The target was the antibiotic biosynthesis monooxygenase of an Acidimicrobiia bacterium.

Target sequence: MKQIEVSEFLVTQGEMQAFTSAMQTWERLAMRDENGPEQHAVLVNDENACLVTAVTQFASAERAAAFRETGLGDELLARVSAHCDKAPVVRHYSLYYEAGPEGPDVVFGQDVHESG

Starting nanobody binder, numbered sequentially along the chain: QVQLQESGGGLVQAGGSLRLSCAASAATLSGYYAGWYRQAPGKERAAAAAALPGGATAAADSVKGRFTISRDNAKNTVYLQMNSLKPEDTAVYYCAASDYRRGEGAYWGQGTQVTVSS

Folding the sequences together gives this model.
Amino acid sequence: MKQIEVSEFLVTQGEMQAFTSAMQTWERLAMRDENGPEQHAVLVNDENACLVTAVTQFASAERAAAFRETGLGDELLARVSAHCDKAPVVRHYSLYYEAGPEGPDVVFGQDVHESG
Amino acid sequence: QVQLQESGGGLVQAGGSLRLSCAASAATLSGYYAGWYRQAPGKERAAAAAALPGGATAAADSVKGRFTISRDNAKNTVYLQMNSLKPEDTAVYYCAASDYRRGEGAYWGQGTQVTVSS
Repeated sequence: MKQIEVSEFLVTQGEMQAFTSAMQTWERLAMRDENGPEQHAVLVNDENACLVTAVTQFASAERAAAFRETGLGDELLARVSAHCDKAPVVRHYSLYYEAGPEGPDVVFGQDVHESG
Repeated sequence: QVQLQESGGGLVQAGGSLRLSCAASAATLSGYYAGWYRQAPGKERAAAAAALPGGATAAADSVKGRFTISRDNAKNTVYLQMNSLKPEDTAVYYCAASDYRRGEGAYWGQGTQVTVSS
């Protein structure tokens, strides 16, 4: 089952560019790690541009745990936190299902439109 | 519930040094995010330095090379070593701690005043 981490930040006014640079540097390093995230999205809240949410997807809980042992995730949190007004908040989720125009994908990588 | 108490603030000449302490009670800080934040008159609170449980640290660009965050888990205390102080470092300094991986907000101290005279 895929693992999702949702991280929330309040970026200090005027420091979004530095926050973004720190985040993008981490993304390059993390995506190359053998247990690194397979997707990473950074969202800006439509009502407050300083409220930033990062959604990070791992192939499994085991890979997320192995990546955590590398220390790269903590390195990111330290670097981006230097540009924030408060401590980060991280929540962990298991991906239950997701759907697209062709219907829900099969959990664990199996196609849904024919056996195979 | 974590309770935090800052100490070590005061008046210091430009170029001087101070060490701030943040003692925690009611819970152990090992495993917690710890951060020092500051609020200058008329400005928003902003991070000065952050420390993660595994030893990763960072400082804001304006204080990088001058301020160092550290922790002593045996004393349940987080420190901010402040060197080469400048008048623009004048602010109330707050300690924050968070069990951030459990989706929890931070606990905050009451703050300690640092004043740097020119």

All structures and effects on binding were computed from predicted models of the interface, and none was measured.

## Mutant 1

Tyr32Leu/Leu52Met/Gly105Pro was predicted to make the binder bind much worse. In the starting design, CDR2 residue Leu52 lay against Asp74, Leu77 and Ala78 on a target helix, whereas Tyr32 (CDR1) and Gly105 (CDR3) had no consistent contact. The mutant could not be placed reliably. Proline restricts the backbone and might have distorted CDR3, but the three mutations were not separated.

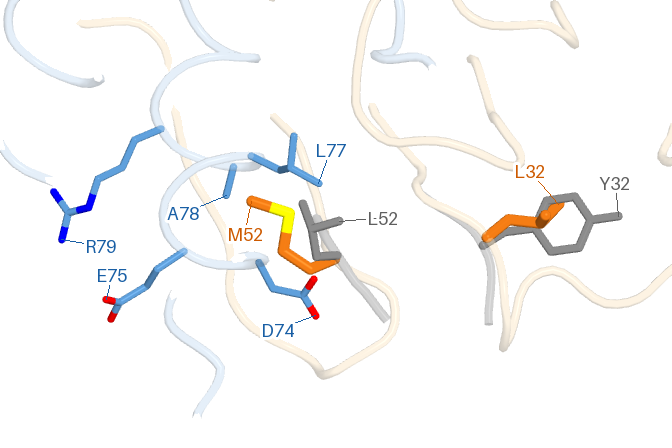
Leu52Met and Tyr32Leu overlaid on the incumbent's pose near target Asp74, Leu77 and Ala78, with old side chains gray, new ones orange and target residues blue. The close-ups each come from a single predicted structure, whose polar contacts are dashed; the text goes by what most predictions agree on, which may be fewer bonds.

## Mutant 2

Tyr33Trp/Ser98Ala gave a large loss of predicted affinity. The binder's Tyr33, in CDR1, had rested on target Ser81, Ala87 and Pro88, spanning the helix and the following loop. Ser98, in CDR3, had only grazed Ala87 and Pro88. Both mutations thus altered the surface facing that loop, and no dependable binding mode emerged.

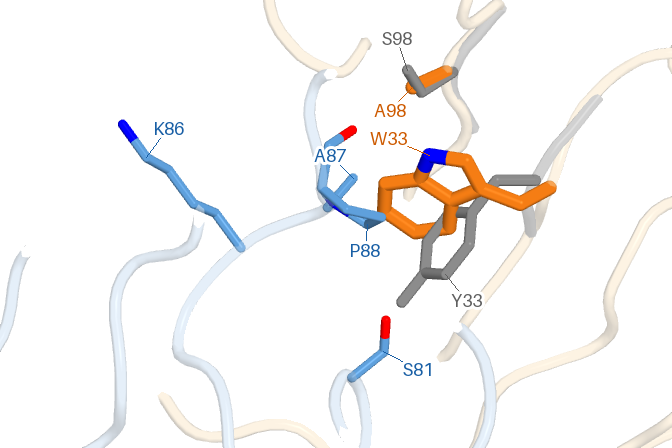
Tyr33Trp and Ser98Ala overlaid on the incumbent's pose beside target Ser81, Ala87 and Pro88.

## Mutant 3

With Leu52Trp, the modelled complex seemed far more loosely bound, and its geometry was uncertain. Leucine had fitted against target Asp74, Leu77 and Ala78. Tryptophan is also hydrophobic, but its broad, rigid indole was probably too large for the space against this helix.

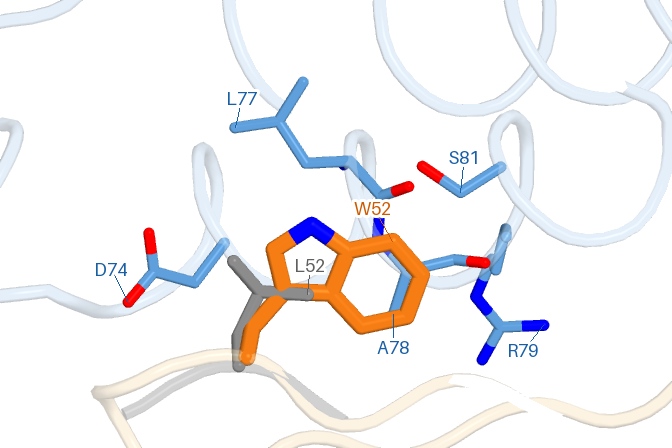
Leu52Trp overlaid on the incumbent's pose near target Asp74, Leu77 and Ala78.

## Mutant 4

Predicted binding after Tyr33Trp alone was much weaker, again without a reliable placement. This mutation was therefore sufficient for a loss like that of mutant 2, leaving the effect of Ser98Ala unknown. Aromatic character alone evidently did not reproduce the fit of tyrosine against target Ser81, Ala87 and Pro88.

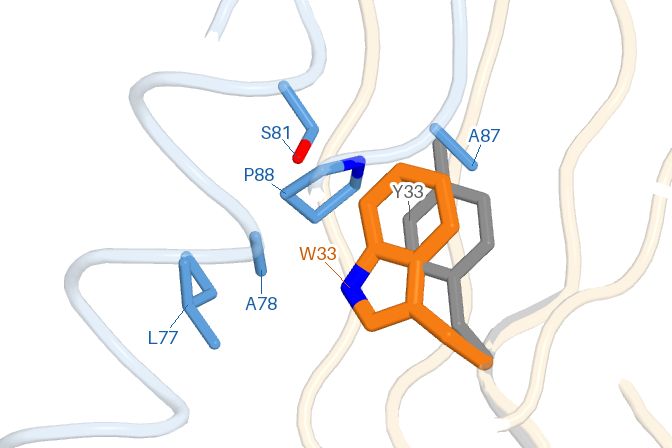
Tyr33Trp overlaid on the incumbent's pose, facing target Ser81, Ala87 and Pro88.

## Mutant 5

Tyr33Gln/Tyr100Val/Arg102Trp was predicted to impair binding severely. In CDR3, Tyr100 had hydrogen-bonded to target Asp74, contacted Leu77 and Val90, and paired its backbone with that of Val90. Arg102 had merely brushed Val90. Removing the rings at both 33 and 100 plausibly cost much of the packing surface, although the unresolved complex did not show which mutation mattered most.

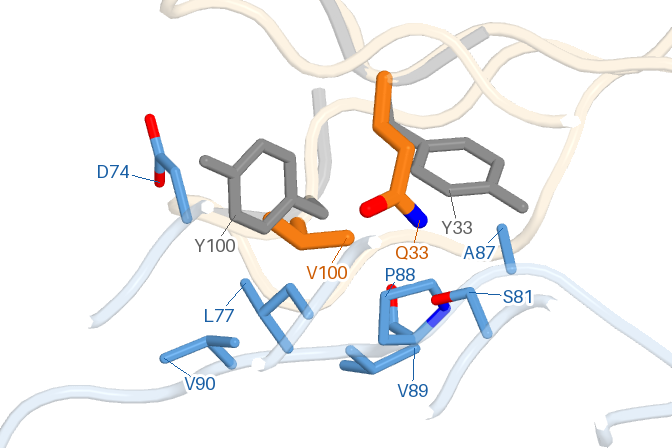
Tyr100Val and Tyr33Gln overlaid on the incumbent's pose near target Asp74, Leu77, Ser81, Pro88 and Val90.

## Mutant 6

Ala58Met/Glu104Ile produced a steep fall in predicted affinity and left the binder's position undetermined. Ala58, in CDR2, had sat against target Ala78, while Glu104, in CDR3, had marginal contact with Val89. Two facing alanines allow a close approach that methionine may have obstructed, though the loss of the glutamate could also have contributed.

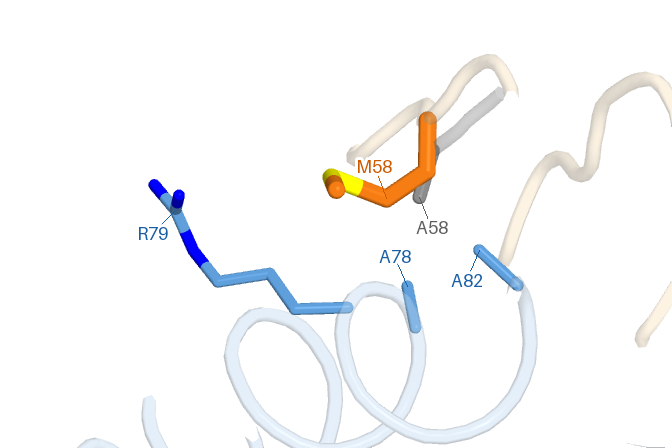
Ala58Met shown with target Ala78, Arg79 and Ala82.

## Mutant 7

With Tyr33Met, the complex was predicted to be far looser, and no trustworthy arrangement was found. A flexible hydrophobic chain served no better than the larger ring of tryptophan. Together, these single mutants suggested that target Ser81, Ala87 and Pro88 suited the particular shape of tyrosine, whose flat ring can stack against proline.

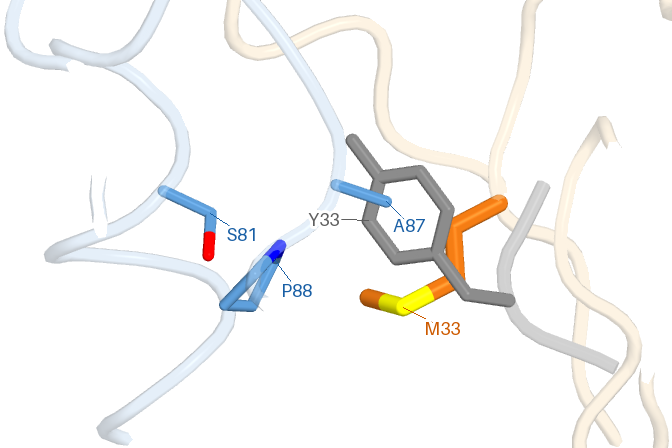
Tyr33Met shown with target Ser81, Ala87 and Pro88.

## Mutant 8

Binding after Thr57Tyr was predicted to be stronger, and this mutant became the incumbent. Position 57, in CDR2, only skimmed target Ala78 with either side chain, and elsewhere the binder's Tyr100 lost its packing against Val90. The contacts did not explain the gain.

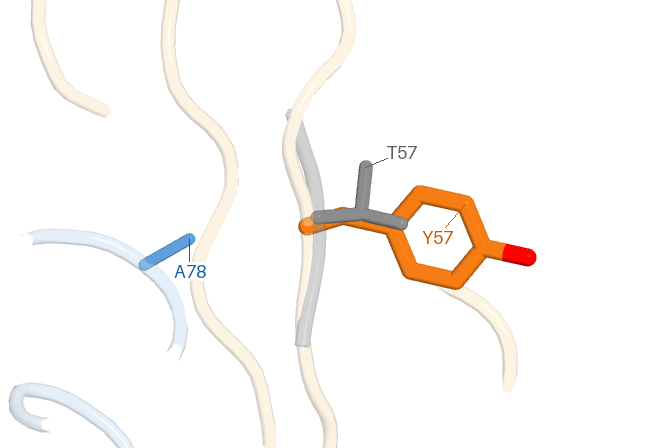
Thr57Tyr shown beside target Ala78.

## Mutant 9

Tyr32Leu/Leu52Met/Arg101Asn made the binder bind better in the prediction, and all three mutations were carried forward with Tyr57. Leu32 stayed clear of the target, and Met52 retained the contacts with Asp74, Leu77 and Ala78. In CDR3, Arg101 had formed a salt bridge with target Asp74 but had also lain against the like-charged Arg68. Asn101 gave up both interactions, kept the backbone hydrogen bond to His92, and added packing and further hydrogen bonding to that histidine. Tyr100 also regained Val90 and reached Pro88.

No single mutation could be credited. However, the tolerance of Leu32 and Met52 here pointed to Gly105Pro as the likely liability in mutant 1.

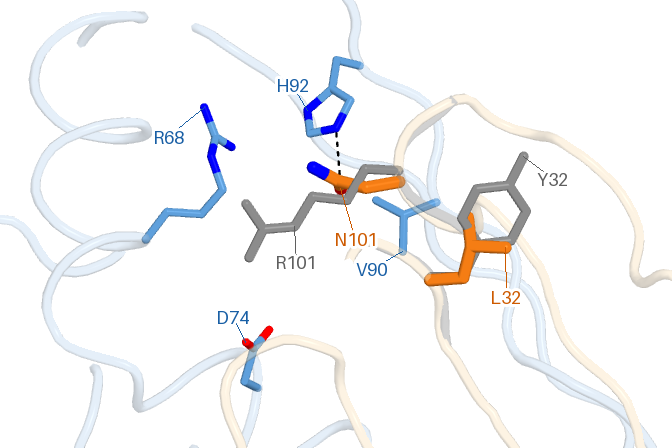
Arg101Asn and Tyr32Leu, with target Arg68, Asp74, Val90 and His92.

## Mutant 10

Tyr57Arg/Arg102Lys yielded a gain in predicted affinity, and the double mutant replaced the incumbent. Binder position 57 remained in glancing contact with target Ala78, as did position 102 with Val90. Long, charged side chains generally suit such peripheral sites, but no new contact accounted for the improvement.

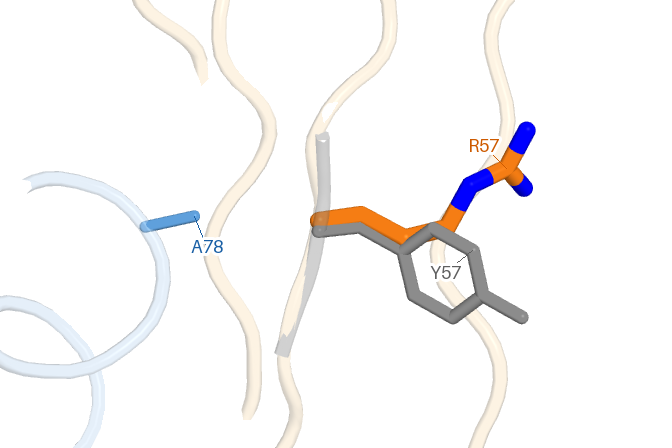
Tyr57Arg shown beside target Ala78.

## Mutant 11

With the reversion Asn101Arg, the modelled complex seemed about as tightly bound, and the incumbent kept Asn101. Arginine restored the salt bridge to target Asp74 along with the unfavorable proximity to Arg68. It still contacted His92 and bonded to it through the backbone, but the additional hydrogen bond disappeared, as did the contact of the binder's Tyr100 with Pro88. These effects may have cancelled, which cautioned against attributing the gain in mutant 9 to asparagine alone.

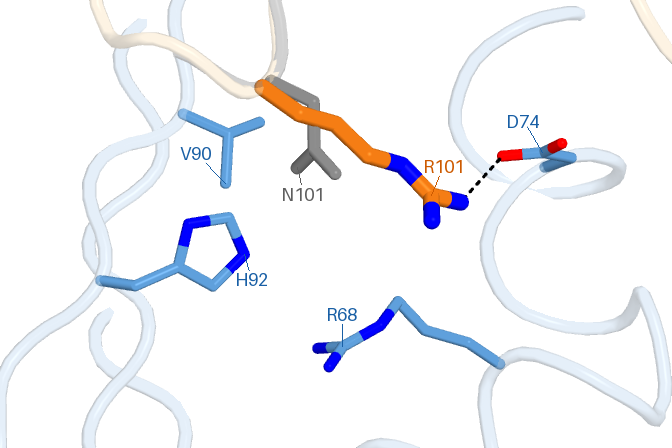
Asn101Arg shown with target Arg68, Asp74, Val90 and His92.

## Mutant 12

Computed binding after Met52Tyr/Tyr100Ile was much weaker, with no credible placement of the binder. Met52 and Tyr100 had both contacted target Leu77, and Tyr100 had extended to Pro88 and Val90. Either mutation could have been responsible: a ring at 52 recalled the crowding inferred for tryptophan, while β-branched isoleucine at 100, like valine earlier, lacked the reach of tyrosine.

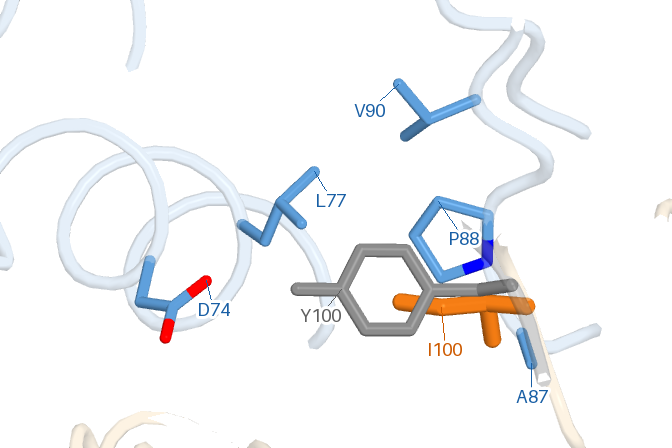
Tyr100Ile shown with target Asp74, Leu77, Pro88 and Val90.

## Mutant 13

Ala59Ser/Ser98Ile was predicted to weaken binding greatly, and the interface could not be modelled with confidence. Ala59, in CDR2, had lightly touched target Ala82, and Ser98 had lain at the edge of Ala87 and Pro88. Isoleucine may have crowded the loop on which the binder's Tyr33 rested, but the sparse original contacts offered no firm explanation.

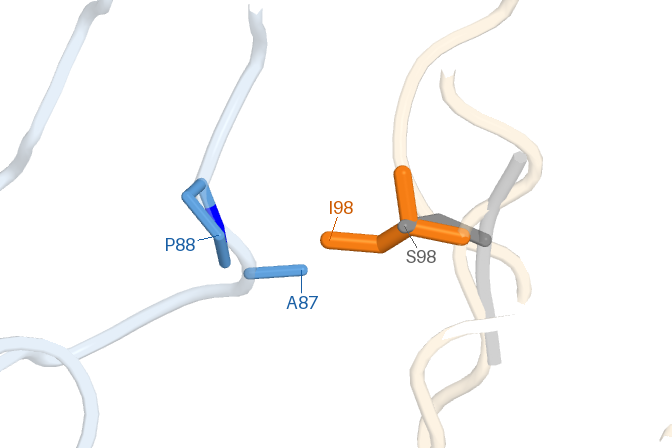
Ser98Ile overlaid on the incumbent's pose beside target Ala87 and Pro88.

## Mutant 14

Asn101Tyr/Gly103Ala led to a large drop in predicted affinity. Tyr101 lay against target Arg68 and His92 and preserved the backbone bond to His92, but lost the additional hydrogen bond made by asparagine. Gly103 had bonded through its backbone to Val90 and Arg91 on the target strand, whereas Ala103 made only faint contact with them. The binder's Tyr100 also lost Pro88. Even a methyl group at 103 may have prevented CDR3 from lying along the strand, although this mutation was not tested alone.

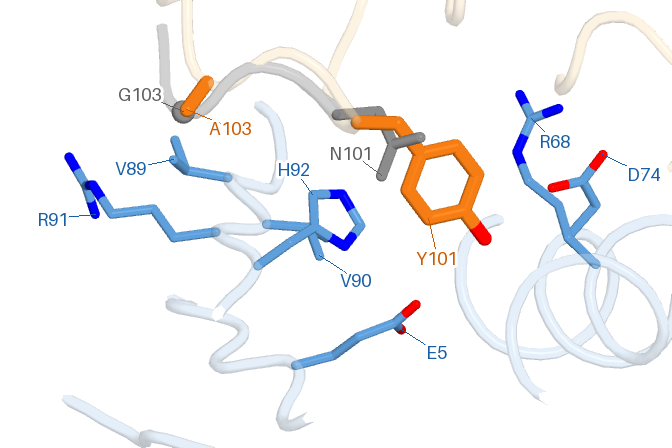
Asn101Tyr and Gly103Ala shown with target Arg68, Val90, Arg91 and His92.

## Mutant 15

With Tyr33Ser/Gly103Leu, the predicted complex seemed much less tightly bound and had no well-defined arrangement. Serine removed the ring that had covered target Ser81, Ala87 and Pro88, while leucine added bulk where the glycine backbone had met Val90 and Arg91. Both were plausible causes, given the earlier mutants at these positions.

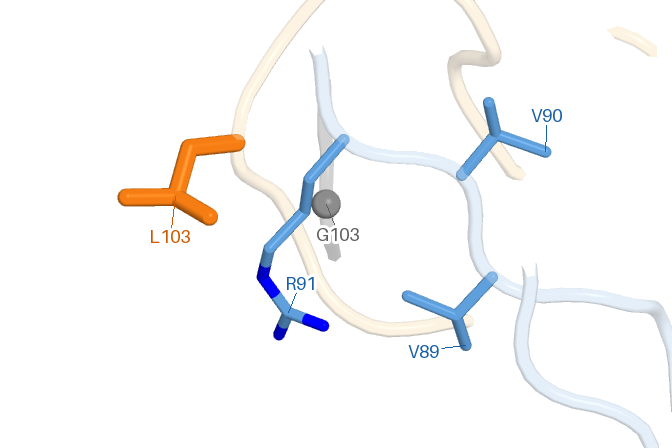
Gly103Leu shown with target Val89, Val90 and Arg91.

## Mutant 16

Binding after Tyr33Trp/Met52Leu/Asn101Arg was predicted to be far weaker, and the binder's placement was unreliable. The two reversions restored residues that had previously engaged the target helix and His92, and Asn101Arg alone had been neutral. The likeliest cause was therefore Tyr33Trp, which again disturbed the position facing Ser81, Ala87 and Pro88.

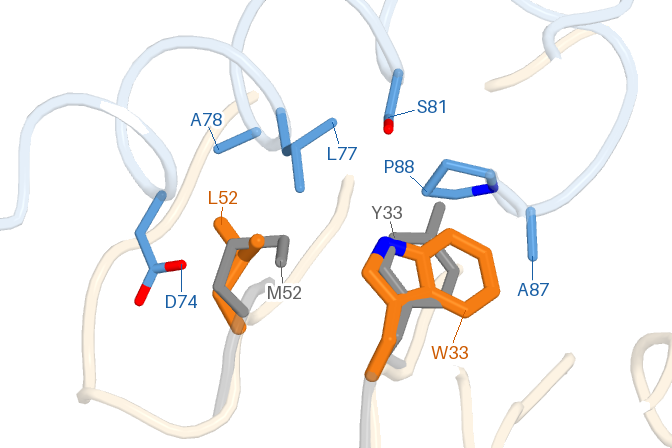
Tyr33Trp and Met52Leu overlaid on the incumbent's pose near target Leu77, Ala78, Ser81 and Pro88.

## Mutant 17

Ala59Leu/Tyr100Phe made the binder bind much worse in the model, and shifted it on the target. Phe100 kept none of the contacts with Leu77, Pro88 and Val90, nor the backbone pairing with Val90. Leu59 lost the slight contact with Ala82, and the binder's Tyr33 left Ser81. The tyrosine hydroxyl, which had bonded to Asp74 in the starting design, may have mattered, but added bulk at 59 could equally have displaced the binder.

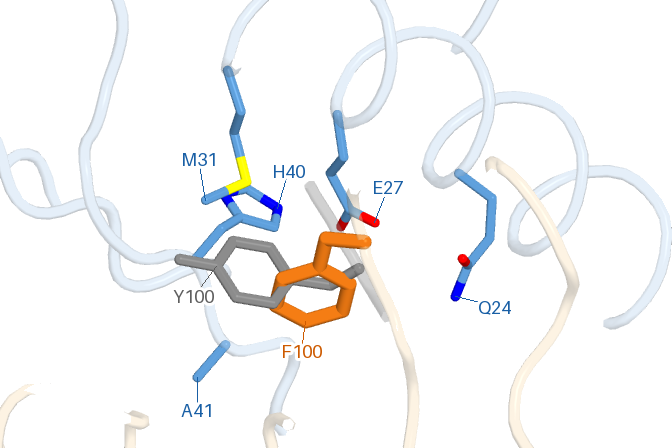
Tyr100Phe, with the incumbent overlaid on the mutant's pose, near target Gln24, Glu27, Met31, His40 and Ala41.

## Final design and target preferences

The best design was mutant 10, which carried Tyr32Leu/Leu52Met/Thr57Arg/Arg101Asn/Arg102Lys relative to the start. It was predicted to bind far better than the starting design, through a confidently modelled interface.

Final sequence: QVQLQESGGGLVQAGGSLRLSCAASAATLSGLYAGWYRQAPGKERAAAAAAMPGGARAAADSVKGRFTISRDNAKNTVYLQMNSLKPEDTAVYYCAASDYNKGEGAYWGQGTQVTVSS

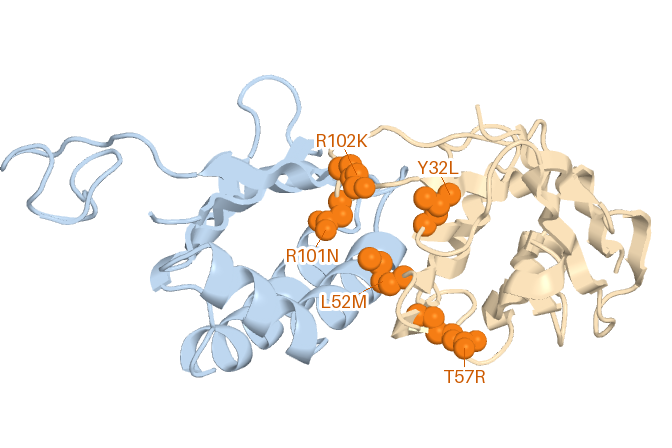
The whole final complex, with the target pale blue, the binder pale orange and side chains that differ from the start as orange spheres.

The predictions favored a binder that followed the target's helix, loop and strand closely. Against the helix, position 52 suited a flexible aliphatic residue, methionine or leucine, beside the small Ala56 and Ala58. Tyr33 bridged helix and loop, and no replacement tried there was tolerated. The unmutated framework also contributed: Tyr37 and Trp108 lay against target Lys86, Tyr37 bonded to the backbone of Ala87, Ala47 paired with Cys84, and Glu44 reached Thr12 and Gln13 despite lying near the like-charged Asp85.

Along the strand, the models favored Tyr100 and Gly103, whose backbones both bonded to target Val90, although replacements were tested only in combination. Position 101 accepted asparagine or arginine, each bonding to His92. Predicted gains came from mutants that altered peripheral positions, such as 57, or preserved the central packing. The changes to avoid were replacement of Tyr33 and a bulky aromatic at 52 and, less certainly, replacement of Tyr100, proline at 105, and larger side chains at 58, 59, 98 or 103.